Mutations in a nanobody designed against a DUF3168 domain-containing protein

Target, DUF3168 domain-containing protein: MANANDWATDLENTVTALVKAKTLTQLKKTYPKIAITNEGENSGQAVFPTVYIHLLSPAEQGQTLDGQTINALLATFQVDVTTNTSKSDCRKVMAVITDTFKKMRFQGNAIPEFSISNKVHKSTARFRRMIAANDRLM

Starting nanobody, numbered sequentially: QVQLVESGGGLVQPGGSLRLSCVDSRSSSIYVLDNWYRQAPGKERELVAALSRSGMTYYADSVKGRFTISRDNAKNTVYLQMRDLKPEDTAVYYCNLDSSSARIEEPWGQGTQVTVSS

Backbone model:
């Protein structure tokens, strides 16, 4: 029986890869070193810009009946964009990512959060969508 | 190093059908998304369809309902079934694989030409 963790891991991997497939060529024209990933930043030297995409602990939807698994998932993705150059660059990268999530029919929060620490500009946004088991991406 | 090989293109009349194939001889599990892109003359390459290894799909709005992506794991082959072809579908079609966790990009293959004209 598939469980929520297996489904969530597959969904996170797939959404991240699809965002890469739709955006990376465009973004590299302006940001040749940009990385888009769902893995933590701890595996090597810091890369800027970075788009970090991860699935927040999704709420299970539907019921397990007759041994069936989850029929639908309320998926919330958090996206963190970091740059070492400017807030403007951070906003430009986030705008491309936001448009991509919206085209995948996710709903975004109204205003991305911004912060600066140690000359690293960071923007954070969240995108939510109810995803059915058999058609998660439309 | 094994490369992706696209085939199945050709000249077809409007309303016609073609099935493109992409053979991937690699057995690597690092890829999670099989993609078909296309590039028309003078235009940028665009993502047309994608299929996750768990079966989730994506289609560009311009091809939704007409194109179907599928994979035969036993043959390591990804297919793009194209139906009701239109002149605006004329392009070189490329397959490509993607991973969620790597910045490594696969080199593009030669692609396969699809030409839709009366």
């Amino acid at each position: 029986m598939a469980n929520a963790n297996d489904w969530a891991t597959d969904l996170e991997n797939t959404v991240t890869a699809l965002v890469k497939a739709k955006t990376l060529t465009q973004l590299k024209k302006t940001y040749p070193k940009i990385a888009i990933t769902n893995e933590g930043e701890n595996s090597g030297q810091a890369v800027f810009p970075t788009v970090y995409i991860h699935l927040l602990s999704p709420a299970e939807q539907g019921q397990t009946l007759d041994g069936q698994t989850i029929n639908a998932l309320l998926a919330t993705f958090q996206v963190d964009v970091t740059t070492n150059t400017s807030k403007s660059d951070c906003r430009k990268v986030m705008a491309v990512i936001t448009d991509t999530f919206k085209k995948m029919r996710f709903q975004g929060n109204a205003i991305p959060e911004f912060s600066i620490s140690n000359k690293v500009h960071k923007s954070t946004a969240r995108f939510r969508r109810m995803i059915a088991a058999n058609d998660r991406l439309m | 190093q094994v490369q992706l090989v696209e085939s199945g293109g050709g000249l077809v009349q409007p309303g016609g059908s073609l099935r493109l194939s992409c053979v991937d001889s690699r057995s690597s599990s690092i890829y999670v998304l099989d993609n078909w892109y296309r590039q028309a003359p003078g235009k940028e390459r665009e993502l047309v369809a994608a299929l996750s290894r768990s079966g989730m799909t994506y289609y560009a709005d311009s091809v939704k309902g007409r194109f179907t992506i599928s994979r035969d794991n036993a043959k390591n082959t990804v297919y793009l079934q194209m139906r009701d072809l239109k002149p605006e579908d004329t392009a070189v079609y490329y397959c490509n694989l993607d991973s969620s966790s790597a910045r490594i990009e696969e080199p593009w293959g030669q692609g396969t030409q699809v030409t839709v004209s009366s």

All structures and changes in binding described here are predictions, not measurements.

(1) The first candidate carries S100Y in CDR3. The binder's Ser100 rests against target Asn13 and Thr16 and hydrogen-bonds to Asn13 and Asn38. Predicted binding is worse than for the starting design, which remains the baseline. The complex cannot be modelled reliably, so new contacts are unknown, but an aromatic ring may be too bulky for this site.

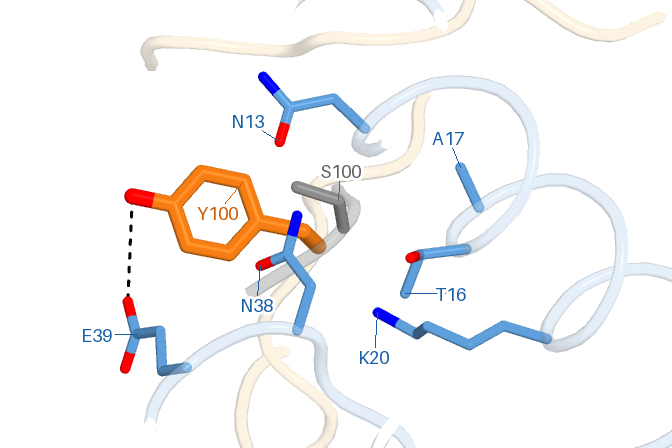
S100Y, with the old side chain in gray, the new one in orange, and target residues including Asn13, Thr16 and Asn38 in blue. Throughout, dashed lines are the polar contacts of just the one model drawn; some don't hold up in repeat predictions, and the text doesn't count them.

(2) S54G+T57S+D98E alters CDR2 and CDR3. In the baseline, Ser54 hydrogen-bonds to target Asp10, Thr57 grazes target Leu137 and Met138, and Asp98 touches target Ala17 and forms a salt bridge with Lys20. The candidate is predicted to bind better and becomes the baseline. Glu98 keeps the salt bridge and now also packs against Lys20, while Gly54 and Ser57 make only marginal contact. Glutamate's extra methylene may fit the target helix more closely, although no single mutation can be credited.

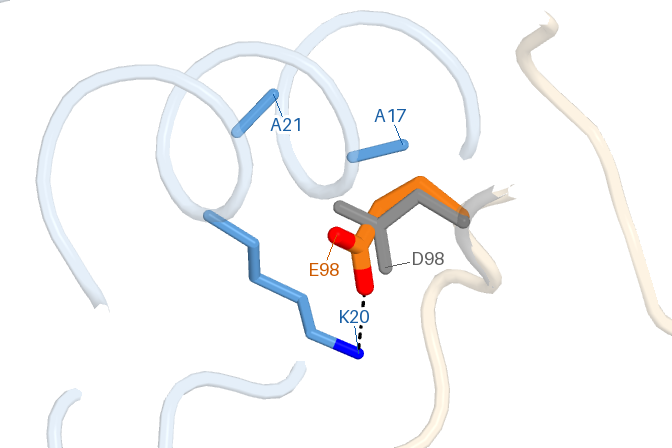
D98E beside target Ala17, Lys20 and Ala21.

(3) S100P replaces the serine that hydrogen-bonds to target Asn13 and Asn38 and, through its backbone, to Thr37. Predicted binding is essentially unchanged, and the baseline is kept. Pro100 retains the bond to Thr37 and lies against Asn13, Thr16 and Asn38 without hydrogen-bonding to them. Packing by the compact ring plausibly offsets the lost polar contacts.

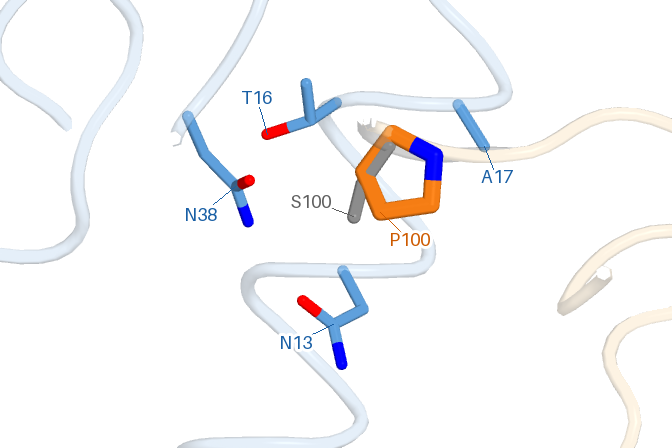
S100P with target Asn13, Thr16 and Asn38.

(4) S57H changes a CDR2 serine that only brushes target Arg136 and Leu137. The prediction is for better binding, and His57 joins the baseline. The imidazole packs against Arg136, suggesting that the larger side chain reaches a part of the target's C-terminal loop that serine leaves uncovered.

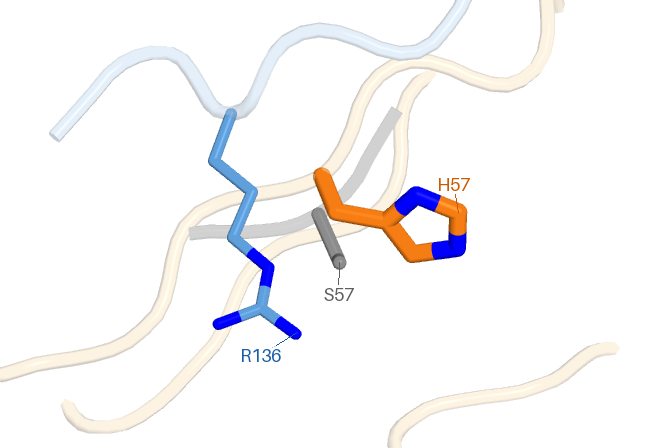
S57H next to target Arg136.

(5) N35W+Y58E mutates Asn35 in CDR1, which scarcely meets target Ala21, and Tyr58 in CDR2, which covers target Leu18 and Lys22 and hydrogen-bonds to the lysine. This candidate is predicted to bind far worse and is dropped. No dependable binding geometry emerges. Glutamate could in principle pair with Lys22, but it lacks a ring to cover Leu18, and tryptophan may crowd Ala21. Either mutation could be responsible.

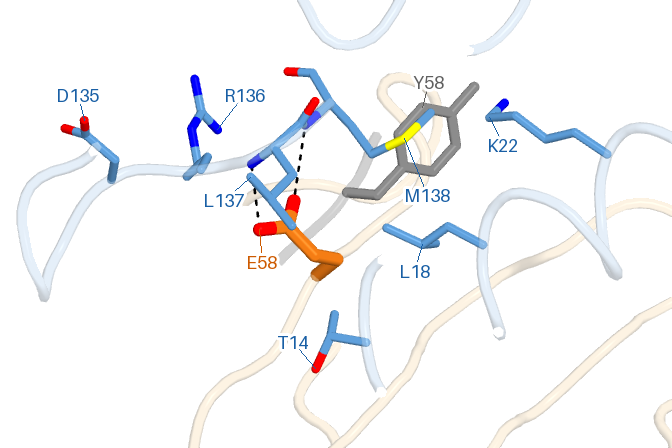
Y58E among target residues including Leu18, Lys22 and Leu137.

(6) In G54H+S101W, the original Gly54 lightly touches target Asp10, while Ser101 hydrogen-bonds to target Glu39 and, by its backbone, to Lys20. Far worse binding is predicted, so the baseline stands. His54 contacts target Trp7 and hydrogen-bonds to Asp10, and Trp101 lies against Glu39. Backbone bonds to target Thr37 and Lys20 shift to neighbouring CDR3 residues, and binder Ala102 leaves target Ala35. The added contacts do not explain the loss, though the rearrangement hints at strain in CDR3.

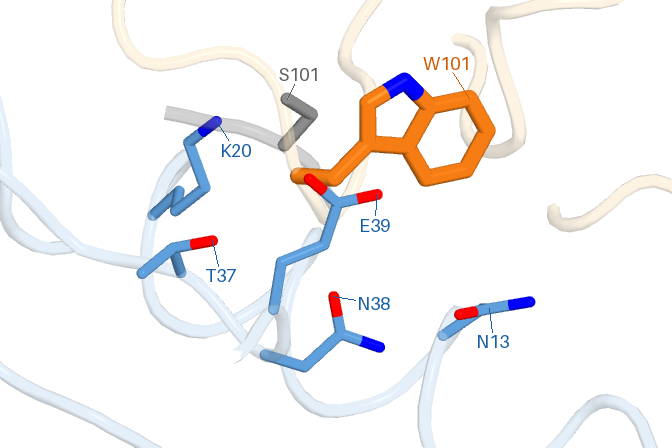
S101W near target Lys20, Thr37 and Glu39.

(7) S100D puts a charge in place of the serine that contacts target Asn13, Thr16, Thr37 and Asn38. The mutant is predicted to bind worse and is not retained. Asp100 still packs in the site and hydrogen-bonds to Asn38, but it loses the backbone bonds and sits close to target Glu39. Repulsion between the carboxylates is a likely contributor.

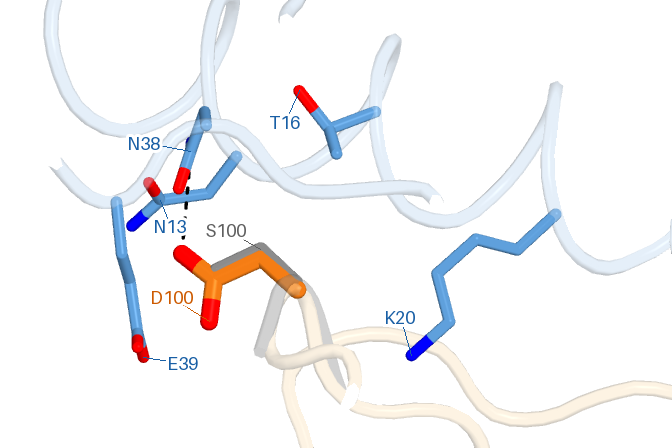
S100D with target Asn13, Asn38 and Glu39.

(8) L33I exchanges a CDR1 leucine, seated on target Ala17 and Leu18, for its isomer. Computed binding is far worse, and Leu33 stays. The nanobody can no longer be placed with confidence. Since size and hydrophobicity hardly change, shape is the probable cause: isoleucine branches nearer the backbone, which may spoil the fit against the helix or distort CDR1.

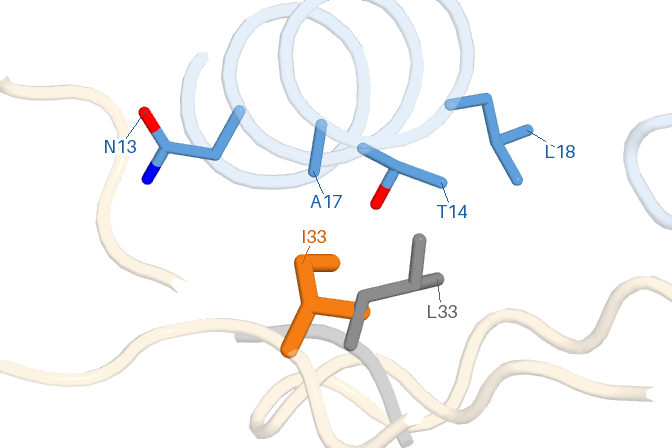
L33I facing target Asn13, Thr14, Ala17 and Leu18.

(9) S101Y+I104R alters Ser101, which hydrogen-bonds to target Glu39 and Lys20, and Ile104, which skims Lys20. The pair is predicted to bind worse than the baseline and is set aside. Tyr101 keeps the backbone bond to Lys20 but merely packs against Glu39, Arg104 remains peripheral, and binder Ser100 loses its bond to target Asn13. Lost hydrogen bonds or a positive charge near Lys20 could account for the result.

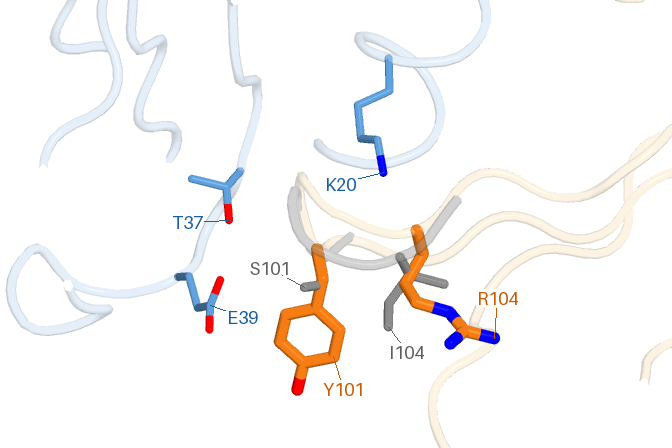
S101Y+I104R alongside target Lys20, Thr37 and Glu39.

(10) S99N enlarges a CDR3 residue whose contact is a backbone hydrogen bond to target Lys20. Modelled binding is worse, leaving the baseline unchanged. Asn99 preserves that bond, but binder Ser100 loses its backbone bond to target Thr37, and Ala102 comes off target Ala35. The effect appears indirect, with serine perhaps helping to hold the loop's shape.

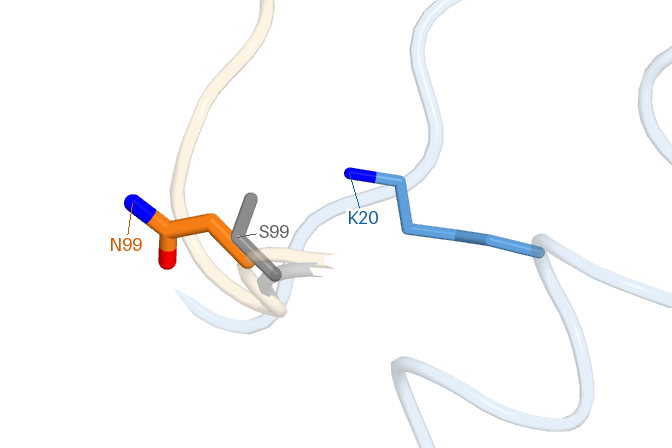
S99N beside target Lys20.

(11) L33I+G54P+R103L spans all three CDRs. Leu33 sits on target Ala17 and Leu18, Gly54 grazes target Asp10, and Arg103 forms a salt bridge with target Glu41. The combination is predicted to bind far worse and is discarded. It yields no trustworthy model of the complex. L33I causes a large loss alone, so the effects of the rigid proline and the removed charge cannot be judged.

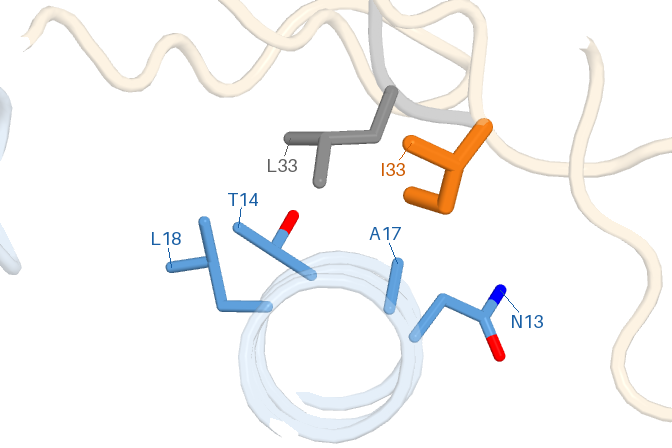
L33I with target residues including Ala17 and Leu18.

(12) Y58F+A102D removes the hydroxyl from Tyr58, a hydrogen-bond partner of target Lys22, and adds charge at Ala102, which rests on target Ala35 and Thr37. Binding is predicted to be worse, and neither mutation is kept. Phe58 contacts target Thr14, Leu18 and Leu137 but gives up Lys22. Asp102 leaves the target strand, and binder Ser100 loses its bond to Thr37. The missing hydroxyl and the cost of burying a carboxylate are both plausible causes.

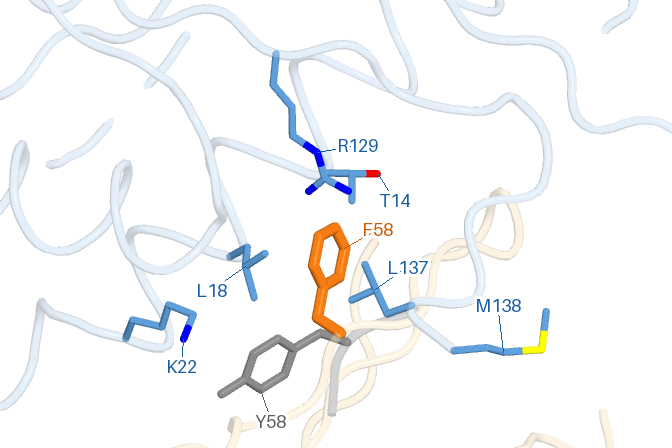
Y58F amid target Thr14, Leu18, Lys22 and Leu137.

(13) G54Y+S100Y+R103N replaces the glycine near target Asp10, the serine bonded to target Asn13, Thr37 and Asn38, and the arginine paired with target Glu41. The prediction is for far worse binding, and the baseline holds. Tyr54 hydrogen-bonds to Asp10, Tyr100 packs without any of serine's hydrogen bonds, and Asn103 makes no lasting contact. Binder Tyr37 also loses its bond to the backbone of target Ala21. S100Y is unfavorable alone, and losing the salt bridge may add to the cost.

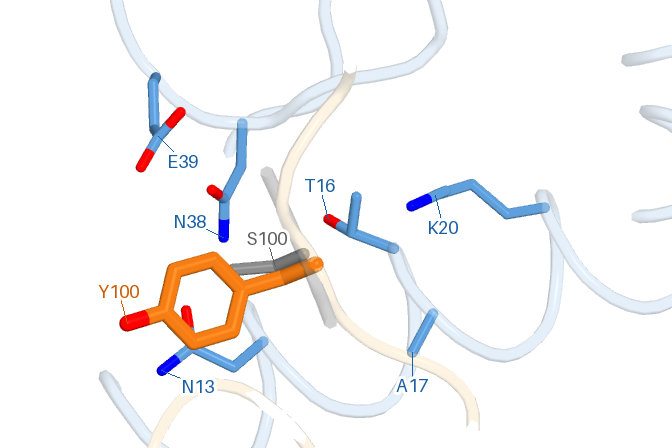
S100Y near target Asn13, Thr16, Asn38 and Glu39.

(14) L33I+N35D+S99Y changes the leucine on target Ala17 and Leu18, the asparagine bordering target Ala21, and the serine whose backbone bonds to target Lys20. Predicted to bind far worse, the candidate is not carried forward. Its placement is too uncertain to assign contacts. L33I could suffice to explain the loss, so little can be inferred about Asp35 or Tyr99.

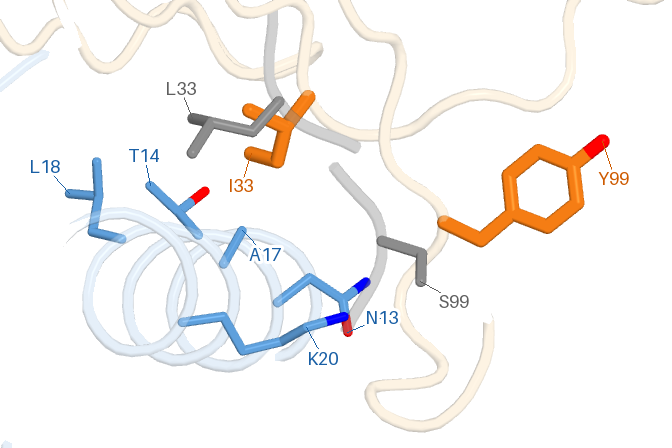
L33I+S99Y with target Ala17, Leu18 and Lys20.

(15) S100V+E106S mutates Ser100, with its hydrogen bonds to target Asn13, Thr37 and Asn38, and Glu106, which has no persistent target contact. Better binding is predicted, and both mutations enter the baseline. Val100 packs against Asn13, Thr16 and Asn38, keeping only the backbone bond to Thr37, while Ser106 stays off the interface. Binder Met56 gains contact with target Met138, and Ala102 loses target Ala35. A compact nonpolar side chain may fill the site better than serine, although an indirect contribution from E106S cannot be excluded.

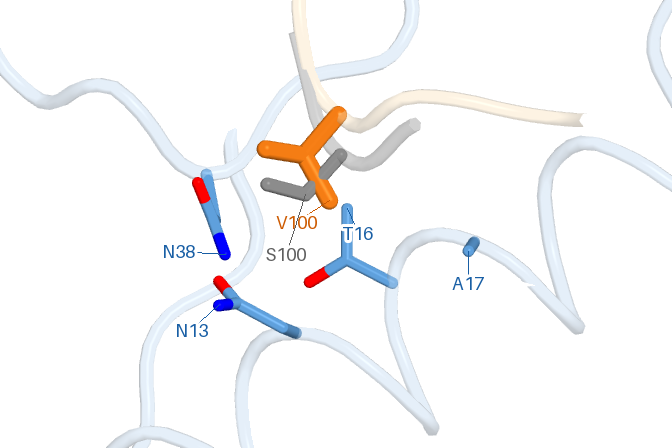
S100V against target Asn13, Thr16 and Asn38.

The best design is candidate 15, which carries S54G+T57H+D98E+S100V+E106S relative to the start. It is predicted to bind far better than the starting nanobody, with moderate confidence in the modelled interface.

Final nanobody: QVQLVESGGGLVQPGGSLRLSCVDSRSSSIYVLDNWYRQAPGKERELVAALSRGGMHYYADSVKGRFTISRDNAKNTVYLQMRDLKPEDTAVYYCNLESVSARIESPWGQGTQVTVSS

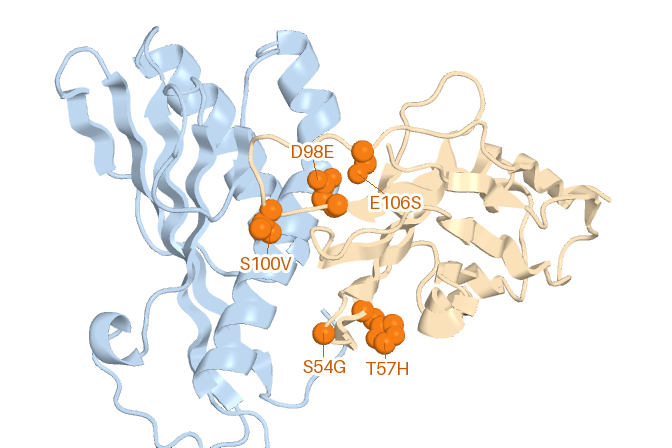
The final complex, with the target in pale blue, the binder in pale orange, and side chains that differ from the start as orange spheres.

The predictions favor a binder that fits closely along the target helix from Asn13 to Lys22. Binder position 33 calls for leucine on target Ala17 and Leu18, and every candidate with isoleucine there fares far worse. Tyr58 supplies a ring for target Leu18 and a hydroxyl for Lys22, and Glu98 supplies a long acidic side chain for target Lys20, although neither position is varied alone. Framework Tyr37 and Leu47 cover target Ala21, while Glu44 and Glu105 pair with target Lys29 and Lys28, all untested by mutation. Met56 and His57 engage the target's C-terminal loop, with histidine preferred to serine at 57.

In CDR3, the predictions favor a compact, uncharged residue such as valine at 100, flanked by small residues at 99, 101 and 102, in a loop whose backbone bonds to target Lys20 and Thr37. They disfavor tyrosine or aspartate at 100 and asparagine at 99. On the weaker evidence of combined mutations, they also argue against aromatic residues at 101, aspartate at 102, and the loss of Tyr58 or Arg103.